The target is a DUF2314 domain-containing protein from Betaproteobacteria.

Target sequence: MKKHPWILCAAAALALAAPLVQAKDLSEKAARDEIVTMKDEDPAMQKAFDKARKTLSEFLKKAANPADGTDNYALKVGLSDGRNTEYFWVTDFEQEGDRFTATLGNTPRLVRKYSAGDEVSFARTQIVDWLYMDEAKGRMMGNFTACALLTRESASSAAAFKKQYGLSCDD

Starting minibinder sequence: MIILDFMIYVTDEQLEAALNFLINPFRKLPGVDGKKRVRVTVTKYPHSKGKSMYDIRIDEEEE

Structure prediction before any mutation:
Amino acid sequence: MKKHPWILCAAAALALAAPLVQAKDLSEKAARDEIVTMKDEDPAMQKAFDKARKTLSEFLKKAANPADGTDNYALKVGLSDGRNTEYFWVTDFEQEGDRFTATLGNTPRLVRKYSAGDEVSFARTQIVDWLYMDEAKGRMMGNFTACALLTRESASSAAAFKKQYGLSCDD
Amino acid sequence: MIILDFMIYVTDEQLEAALNFLINPFRKLPGVDGKKRVRVTVTKYPHSKGKSMYDIRIDEEEE
Repeated sequence: MKKHPWILCAAAALALAAPLVQAKDLSEKAARDEIVTMKDEDPAMQKAFDKARKTLSEFLKKAANPADGTDNYALKVGLSDGRNTEYFWVTDFEQEGDRFTATLGNTPRLVRKYSAGDEVSFARTQIVDWLYMDEAKGRMMGNFTACALLTRESASSAAAFKKQYGLSCDD
Repeated sequence: MIILDFMIYVTDEQLEAALNFLINPFRKLPGVDGKKRVRVTVTKYPHSKGKSMYDIRIDEEEE
């Protein structure tokens, strides 16, 4: 069978309103606003931010001189209006010292002074994650915040996601 | 409010499967009327290699 993506043919694009089954633990976490807490205060998310920041210089060096077989270098940036912070992945960023510029691909939901297509400027301290694809390793490198979010999934669901997209997390 | 985003690098054929996998945990969330809705926003960044970068944002929508 052809490039029929495994999941496409079986997925039947189930309606987003599929009935609840036995996701009590996940439902309680969502109802307690834990996902928002995971963005800013959850220990797993804070550890992800810390790991990304500690390795950022190596990432930026690679992004400036990409090795063959690597691409899709991106930064995750926190933009704030003083009350809310929203995070965005940006590609094609440029660096000048400790300042960065990039074009937003999405219109923020909370920090409404920005719109998709805007050029934004940000400091190094606003960067909370990074990623790139490494074809030689068959893996997405970085993306530590996704790894943190996956700790809210069952072990089997998290493992399937990591395998399908080559996400290495603590590898 | 839940605001999560994922950057993935897939072909267009792989996108639906990836979306279903990423949103599946949120399909069972309780809501105000027993059914909580999530909004999924997908932004395609064109690329020349037969794959595209997709920024998938998932946020909780209040009715």

All structures and binding effects described here, however plausible, are computed predictions rather than measurements.

## Variant 1: positions 3, 9 and 28

The binder takes Ile3 to Ala, Tyr9 to Arg and Lys28 to Phe, and the predicted verdict is an equivalent binder. These lie in the N-terminal loop, first strand and helix, respectively. Neither design docks convincingly, so there are no contacts to compare, and the starting sequence remains the current lead.

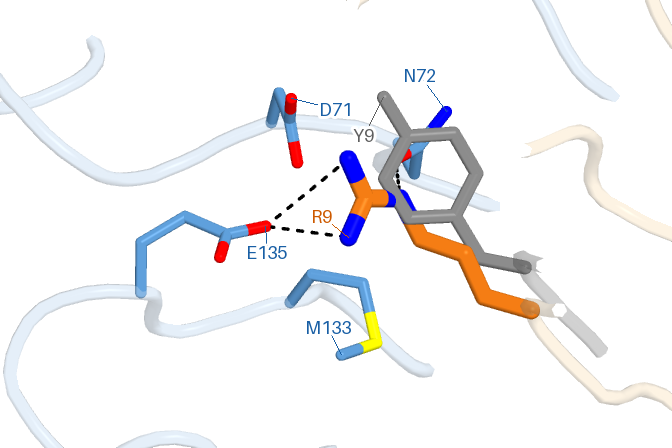
Binder Tyr9 (gray) to Arg (orange), with target Asp71, Asn72, Met133 and Glu135 in blue. Throughout, dashed lines are the polar contacts of just the one model drawn; the text counts only contacts that most of the models share.

## Variant 2: position 41

For Thr41 to Glu, in the binder's second strand, the prediction is strongly affinity-enhancing. A defined pose appears, with Glu41 resting against target Asn106 and hydrogen-bonding to target Thr107, including its backbone. The longer side chain plausibly reaches polar partners that threonine cannot. This becomes the current lead.

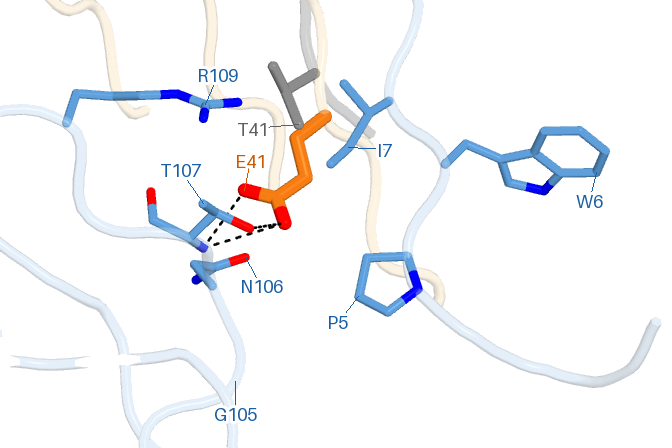
Binder Thr41 to Glu, with target Asn106, Thr107 and Arg109.

## Variant 3: position 5

Variant Asp5 to Gly is modelled as sharply affinity-lowering. The binder's first-strand aspartate only grazes target Lys76, Tyr87, Phe88 and Trp89, yet without it no reliable pose remains. Such light contacts hardly explain the loss; more likely, glycine's flexibility destabilizes the strand.

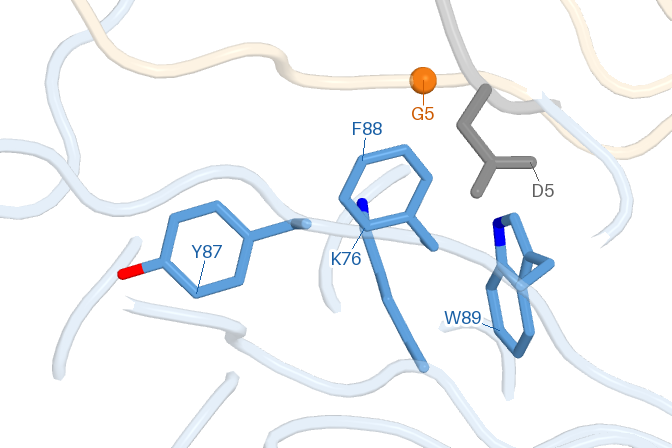
Binder Asp5 to Gly, with target Lys76, Tyr87, Phe88 and Trp89.

## Variant 4: positions 18 and 36

With Ala18 to Val and Lys36 to Arg, the computed verdict is an improved binder. Helix residue 18 still meets target Tyr165, now offering the ring more hydrophobic surface, while loop residue 36 has no lasting target contact either way.

The binder shifts, bringing its Leu4 onto target Leu149 and its Ile8 onto target Phe161, but losing a backbone hydrogen bond between its Tyr9 and target Tyr165. Valine seems the likelier contributor, though it is not tested alone. Both substitutions carry forward.

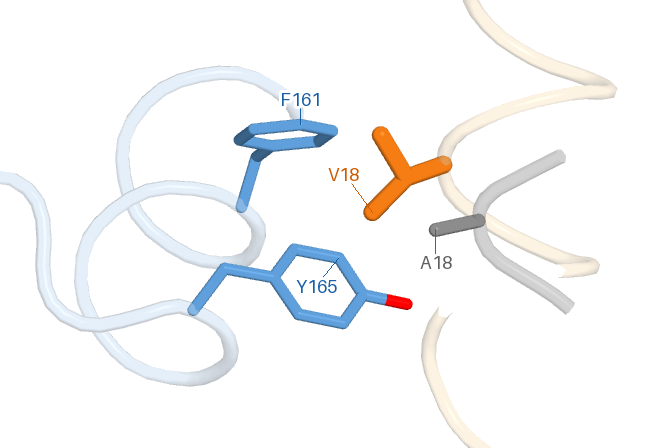
Binder Ala18 to Val, with target Phe161 and Tyr165.

## Variant 5: position 26

For Phe26 to Glu, in the binder's helix, the prediction is affinity-neutral. The ring's packing against target Ile35 and Met38 disappears, and glutamate finds no stable partner. As the pose adjusts, binder Ile3 picks up target Ile35, perhaps compensating. The current lead keeps Phe26.

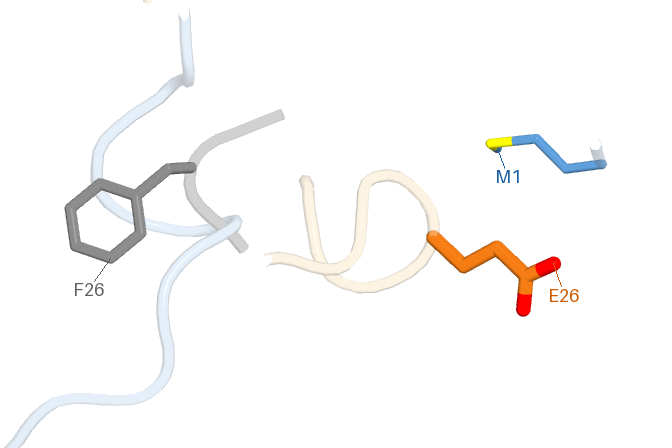
Binder Phe26 to Glu, with target Met1 and the old binder overlaid on the new pose.

## Variant 6: positions 9, 25 and 52

The variant combining Tyr9 to Arg, Pro25 to Leu and Ser52 to Ala is modelled as strongly affinity-enhancing. Binder residue 9 lies against target Met133 before and after, and third-strand residue 52 makes no persistent target contact. Helix residue 25 moves from target Glu34 and Ile35 to Leu149.

In the shifted pose, binder Lys28 forms a salt bridge with target Glu153, and binder Leu29 and Pro30 meet target Arg152. Replacing proline may regularize the helix while adding a hydrophobic anchor, but the credit belongs to the set. All three enter the current lead.

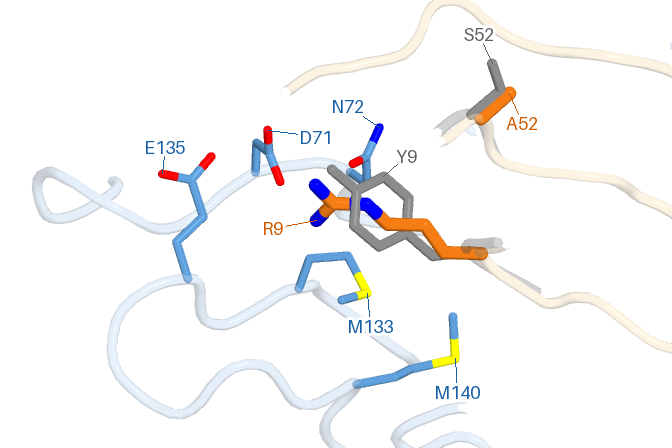
Binder Tyr9 to Arg and Ser52 to Ala, with target Asn72, Met133, Glu135 and Met140.

## Variant 7: position 14

On Gln14 to Glu, the predicted verdict is an equivalent binder. Either helix side chain leans on target Tyr165, suggesting that shape matters more here than charge. Binder Glu41, which pairs with target Arg109 in the current lead, loses that salt bridge as the pose shifts. Gln14 stays.

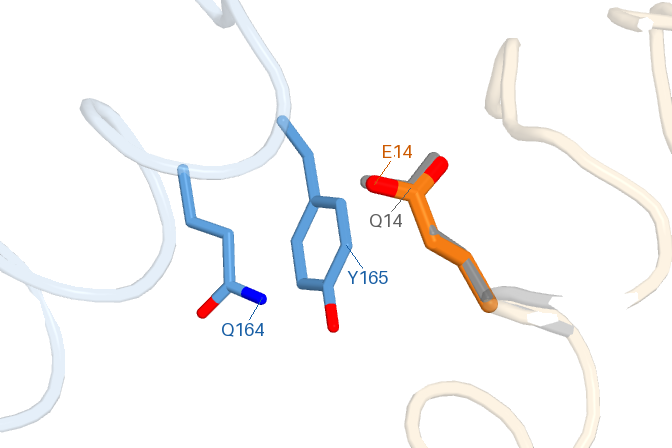
Binder Gln14 to Glu, with target Gln164 and Tyr165.

## Variant 8: positions 6, 55 and 59

For Phe6 to Met, Asp55 to Asn and Asp59 to Ala, the prediction is affinity-neutral. In the binder's first strand, methionine covers the same hydrophobic patch as phenylalanine: target Ala146, Leu149 and Phe161. In its third strand, Asn55 keeps the hydrogen bond to target Asn106 but leaves Trp89, and Ala59 gives up a salt bridge to target Arg109. None is kept.

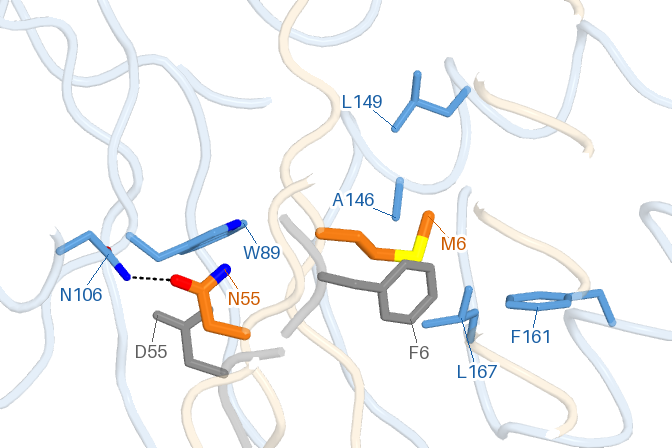
Binder Phe6 to Met and Asp55 to Asn, with target Trp89, Asn106, Leu149 and Phe161.

## Variant 9: positions 7 and 21

The variant pairing Met7 to Phe with Phe21 to Asp is modelled as affinity-lowering. Binder strand residue 7 retains target Trp89 and Leu131 and adds Ala74 and Thr91. Helix residue 21 keeps target Phe161 and gains a hydrogen bond to Tyr165, but loses Leu150 and Glu153. Putting a carboxylate on this largely hydrophobic surface probably costs more than the new contacts return, although either substitution could be responsible.

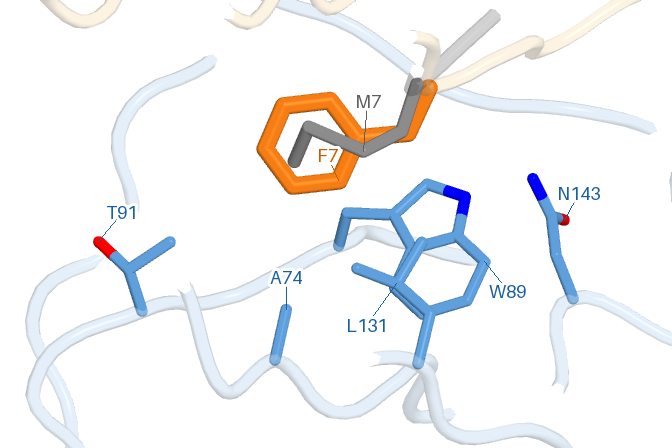
Binder Met7 to Phe, with target Ala74, Trp89, Thr91 and Leu131.

## Variant 10: positions 28, 41 and 53

With Lys28 to Phe, Glu41 to Thr and Met53 to Pro, the computed verdict is a severely impaired binder. It docks differently, and its residues 28 and 41 lose their salt bridges to target Glu153 and Arg109. Where binder Met53 nestled among target Asn72, Met133 and Met140, proline only brushes Asn72 and may also distort the third strand. Any of these could contribute.

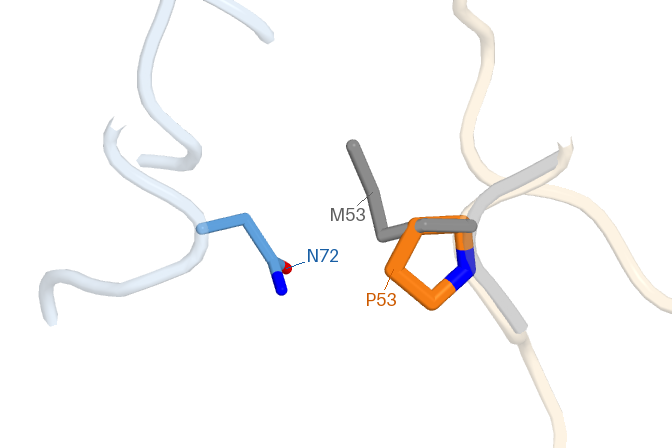
Binder Met53 to Pro, with target Asn72 and the old binder overlaid on the new pose.

## Variant 11: position 59

For Asp59 to Glu, the prediction is affinity-neutral. The longer acid preserves the third strand's packing and salt bridge with target Arg109, while binder Arg39 and Glu41 lose their contacts with that arginine. Extra reach apparently adds little, and the current lead stands.

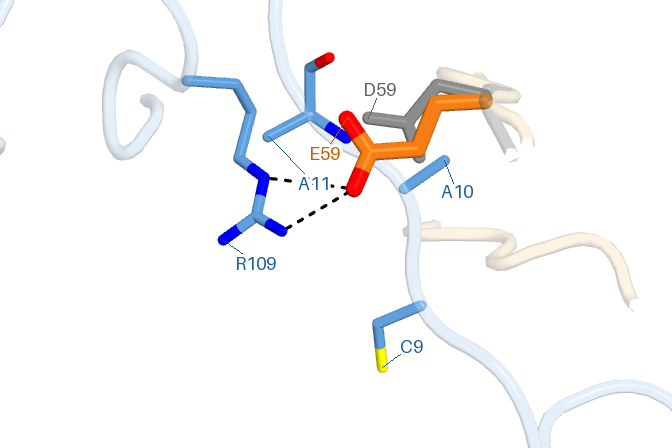
Binder Asp59 to Glu, with target Cys9, Ala10, Ala11 and Arg109.

## Variant 12: positions 2 and 46

The variant carrying Ile2 to Val and Pro46 to Lys is modelled as affinity-preserving. Both lie in binder loops: residue 2 has no consistent target partner, and residue 46 goes from skimming target Asn72 to skimming Asp71 as well. They seem too peripheral to matter, and neither is adopted.

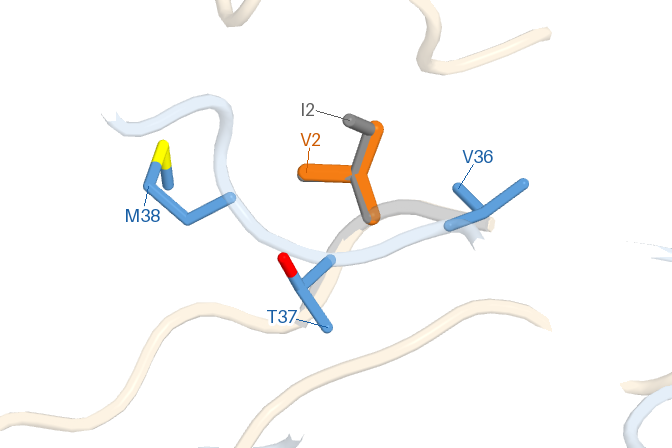
Binder Ile2 to Val, with target Val36, Thr37 and Met38 and the old binder overlaid on the new pose.

## Variant 13: positions 1, 5 and 41

On Met1 to Tyr, Asp5 to Tyr and Glu41 to Tyr, the predicted verdict is an equivalent binder. Binder Tyr1 keeps target Leu110 and exchanges Arg109 for Ile35. Binder Tyr5 loses the backbone hydrogen bond to target Lys76 but spreads over Glu86 and Tyr87, bonding to the latter's backbone.

Binder Tyr41 hydrogen-bonds to target Arg109 in place of the salt bridge, suggesting that a long polar side chain can serve without a charge. The current lead is unchanged.

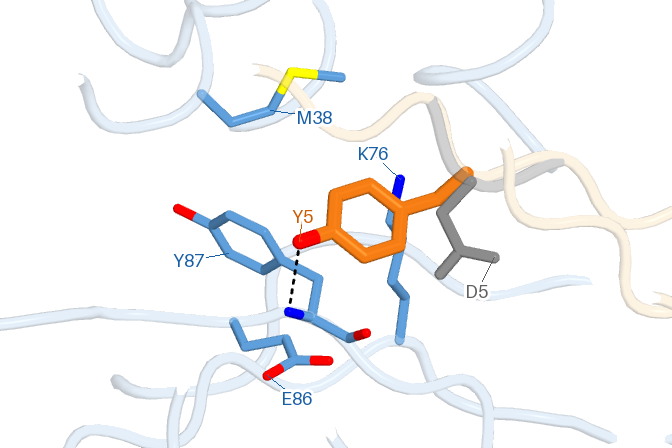
Binder Asp5 to Tyr, with target Lys76, Glu86 and Tyr87 and the old binder overlaid on the new pose.

## Variant 14: positions 6 and 55

For Phe6 to Met with Asp55 to Asn, the prediction is affinity-neutral. Binder Met6 again covers the hydrophobic patch, and Asn55 keeps its hydrogen bond to target Asn106 while losing Trp89. Neither the ring at 6 nor the charge at 55 looks essential, but the pair is not carried forward.

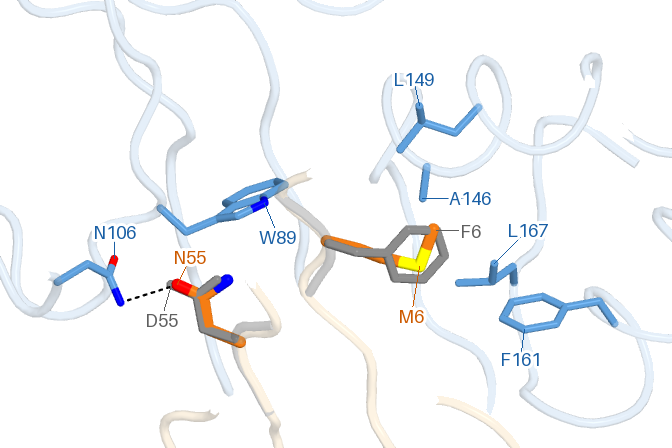
Binder Phe6 to Met and Asp55 to Asn, with target Trp89, Asn106, Ala146 and Phe161.

## Variant 15: positions 5 and 46

The variant with Asp5 to Asn and Pro46 to Lys is modelled as affinity-preserving. Binder Asn5 holds target Lys76 and adds hydrogen bonds to Trp89 and the Tyr87 backbone, as suits an amide that both donates and accepts. Binder Lys46 only grazes target Asn72. The added bonds may merely replace bonds to water, and neither substitution is kept.

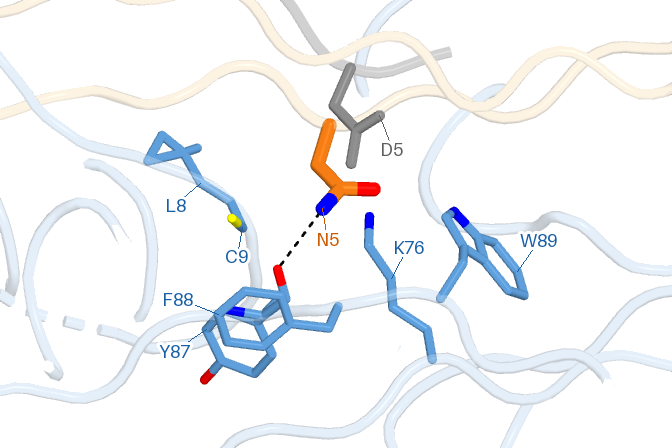
Binder Asp5 to Asn, with target Cys9, Lys76, Tyr87 and Trp89.

## Variant 16: positions 5 and 39

With Asp5 to Asn and Arg39 to Asp, the computed verdict is an equivalent binder. Binder Asn5 makes the same extra hydrogen bonds. In the second strand, Asp39 turns a like-charge encounter with target Arg109 into a salt bridge, but binder Glu41 loses its own. The arginine seems simply to trade partners, and the current lead stands.

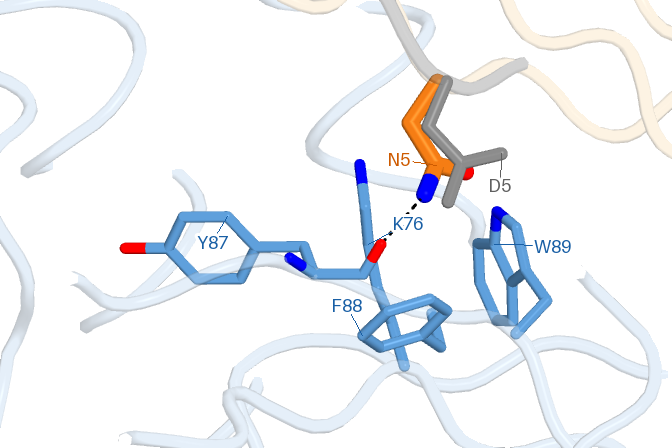
Binder Asp5 to Asn, with target Lys76, Tyr87, Phe88 and Trp89.

## Variant 17: position 59

For Asp59 to Ala alone, the prediction is affinity-neutral. Alanine scarcely reaches target Arg109, and the salt bridges from binder residues 59 and 41 both vanish. These ion pairs evidently contribute little in the model, perhaps because solvent competes for them. Asp59 stays.

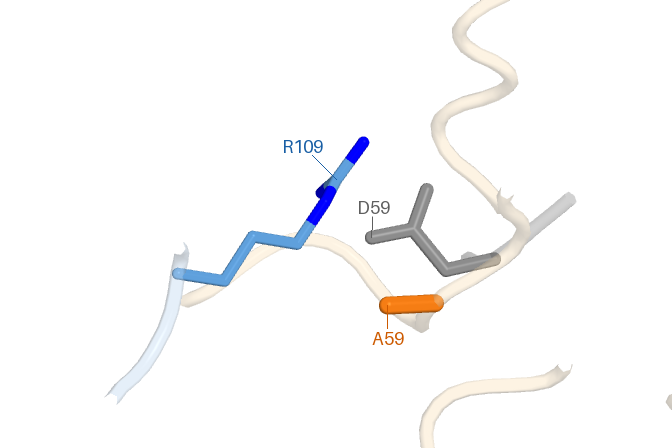
Binder Asp59 to Ala, with target Arg109.

## Variant 18: positions 5, 10 and 15

The variant combining Asp5 to Thr, Val10 to Phe and Leu15 to Gly is modelled as sharply affinity-lowering. No dependable pose survives. Previously, binder Asp5 held target Lys76 and Val10 lay against target Tyr165, while binder Leu15 had no regular target contact. Glycine might weaken the helix, or phenylalanine crowd the first strand, but the three effects cannot be separated.

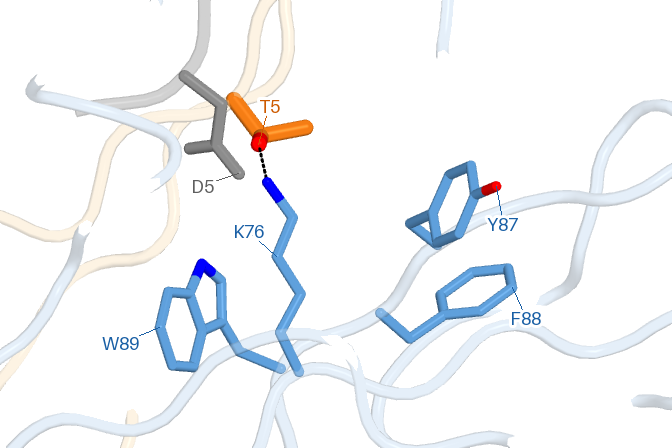
Binder Asp5 to Thr, with target Lys76, Tyr87, Phe88 and Trp89.

## Variant 19: positions 5 and 6

On Asp5 to Asn with Phe6 to Met, the predicted verdict is an equivalent binder. Despite a shifted pose, binder Asn5 retains target Lys76, this time without extra hydrogen bonds, and Met6 retains target Ala146, Leu149 and Phe161. Both appear to do the same job as the residues they replace, and neither is adopted.

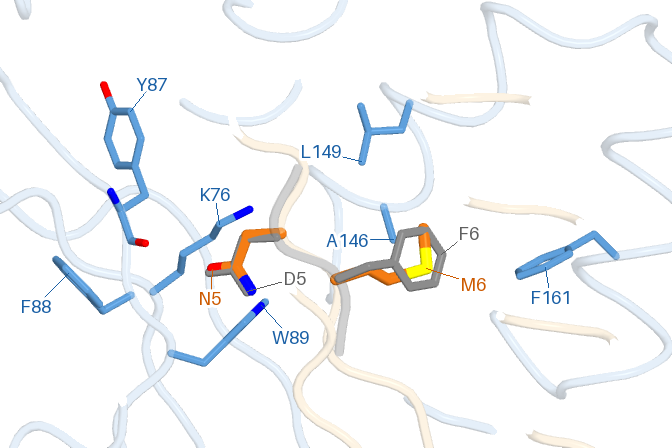
Binder Asp5 to Asn and Phe6 to Met, with target Lys76, Trp89, Leu149 and Phe161.

## What the target wants

The best design overall is variant 6, predicted to bind far better than the start and with a confidently modelled interface. It carries Tyr9 to Arg, Ala18 to Val, Pro25 to Leu, Lys36 to Arg, Thr41 to Glu and Ser52 to Ala.

Final sequence: MIILDFMIRVTDEQLEAVLNFLINLFRKLPGVDGKRRVRVEVTKYPHSKGKAMYDIRIDEEEE

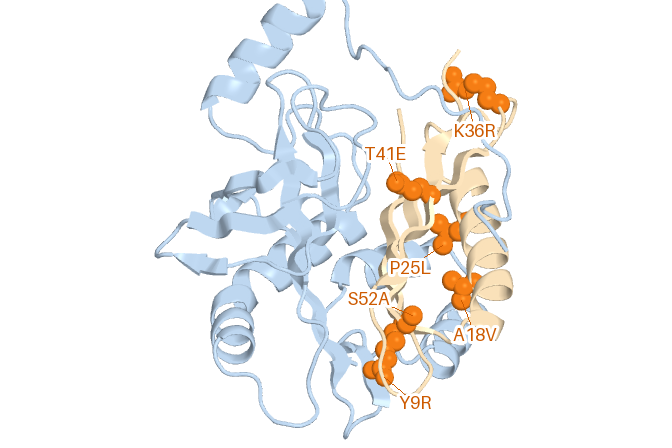
The final complex, with the target pale blue, the binder pale orange and side chains that differ from the start as orange spheres.

The predictions favor hydrophobic coverage of target Leu149, Leu150, Phe161 and Tyr165, supplied by binder Phe6, Ile8, Val10, Val18, Phe21 and Leu25, with methionine also acceptable at 6. Binder Met7 and Met53 extend that nonpolar packing to target Trp89, Leu131, Met133 and Met140.

Around this surface, the favored designs have a long polar side chain at binder position 41, facing the target loop from Asn106 to Arg109, and a hydrogen-bonding residue at 55. Binder Lys28 pairs with target Glu153, although its contribution is never isolated. Individual salt bridges to target Arg109 appear dispensable, and extra hydrogen bonds from binder position 5 bring no clear predicted gain.

The predictions argue against glycine at binder position 5. Less certainly, since these came in combinations, they also disfavor aspartate at 21, a return to threonine at 41, proline at 53, glycine at 15 and a bulky ring at 10.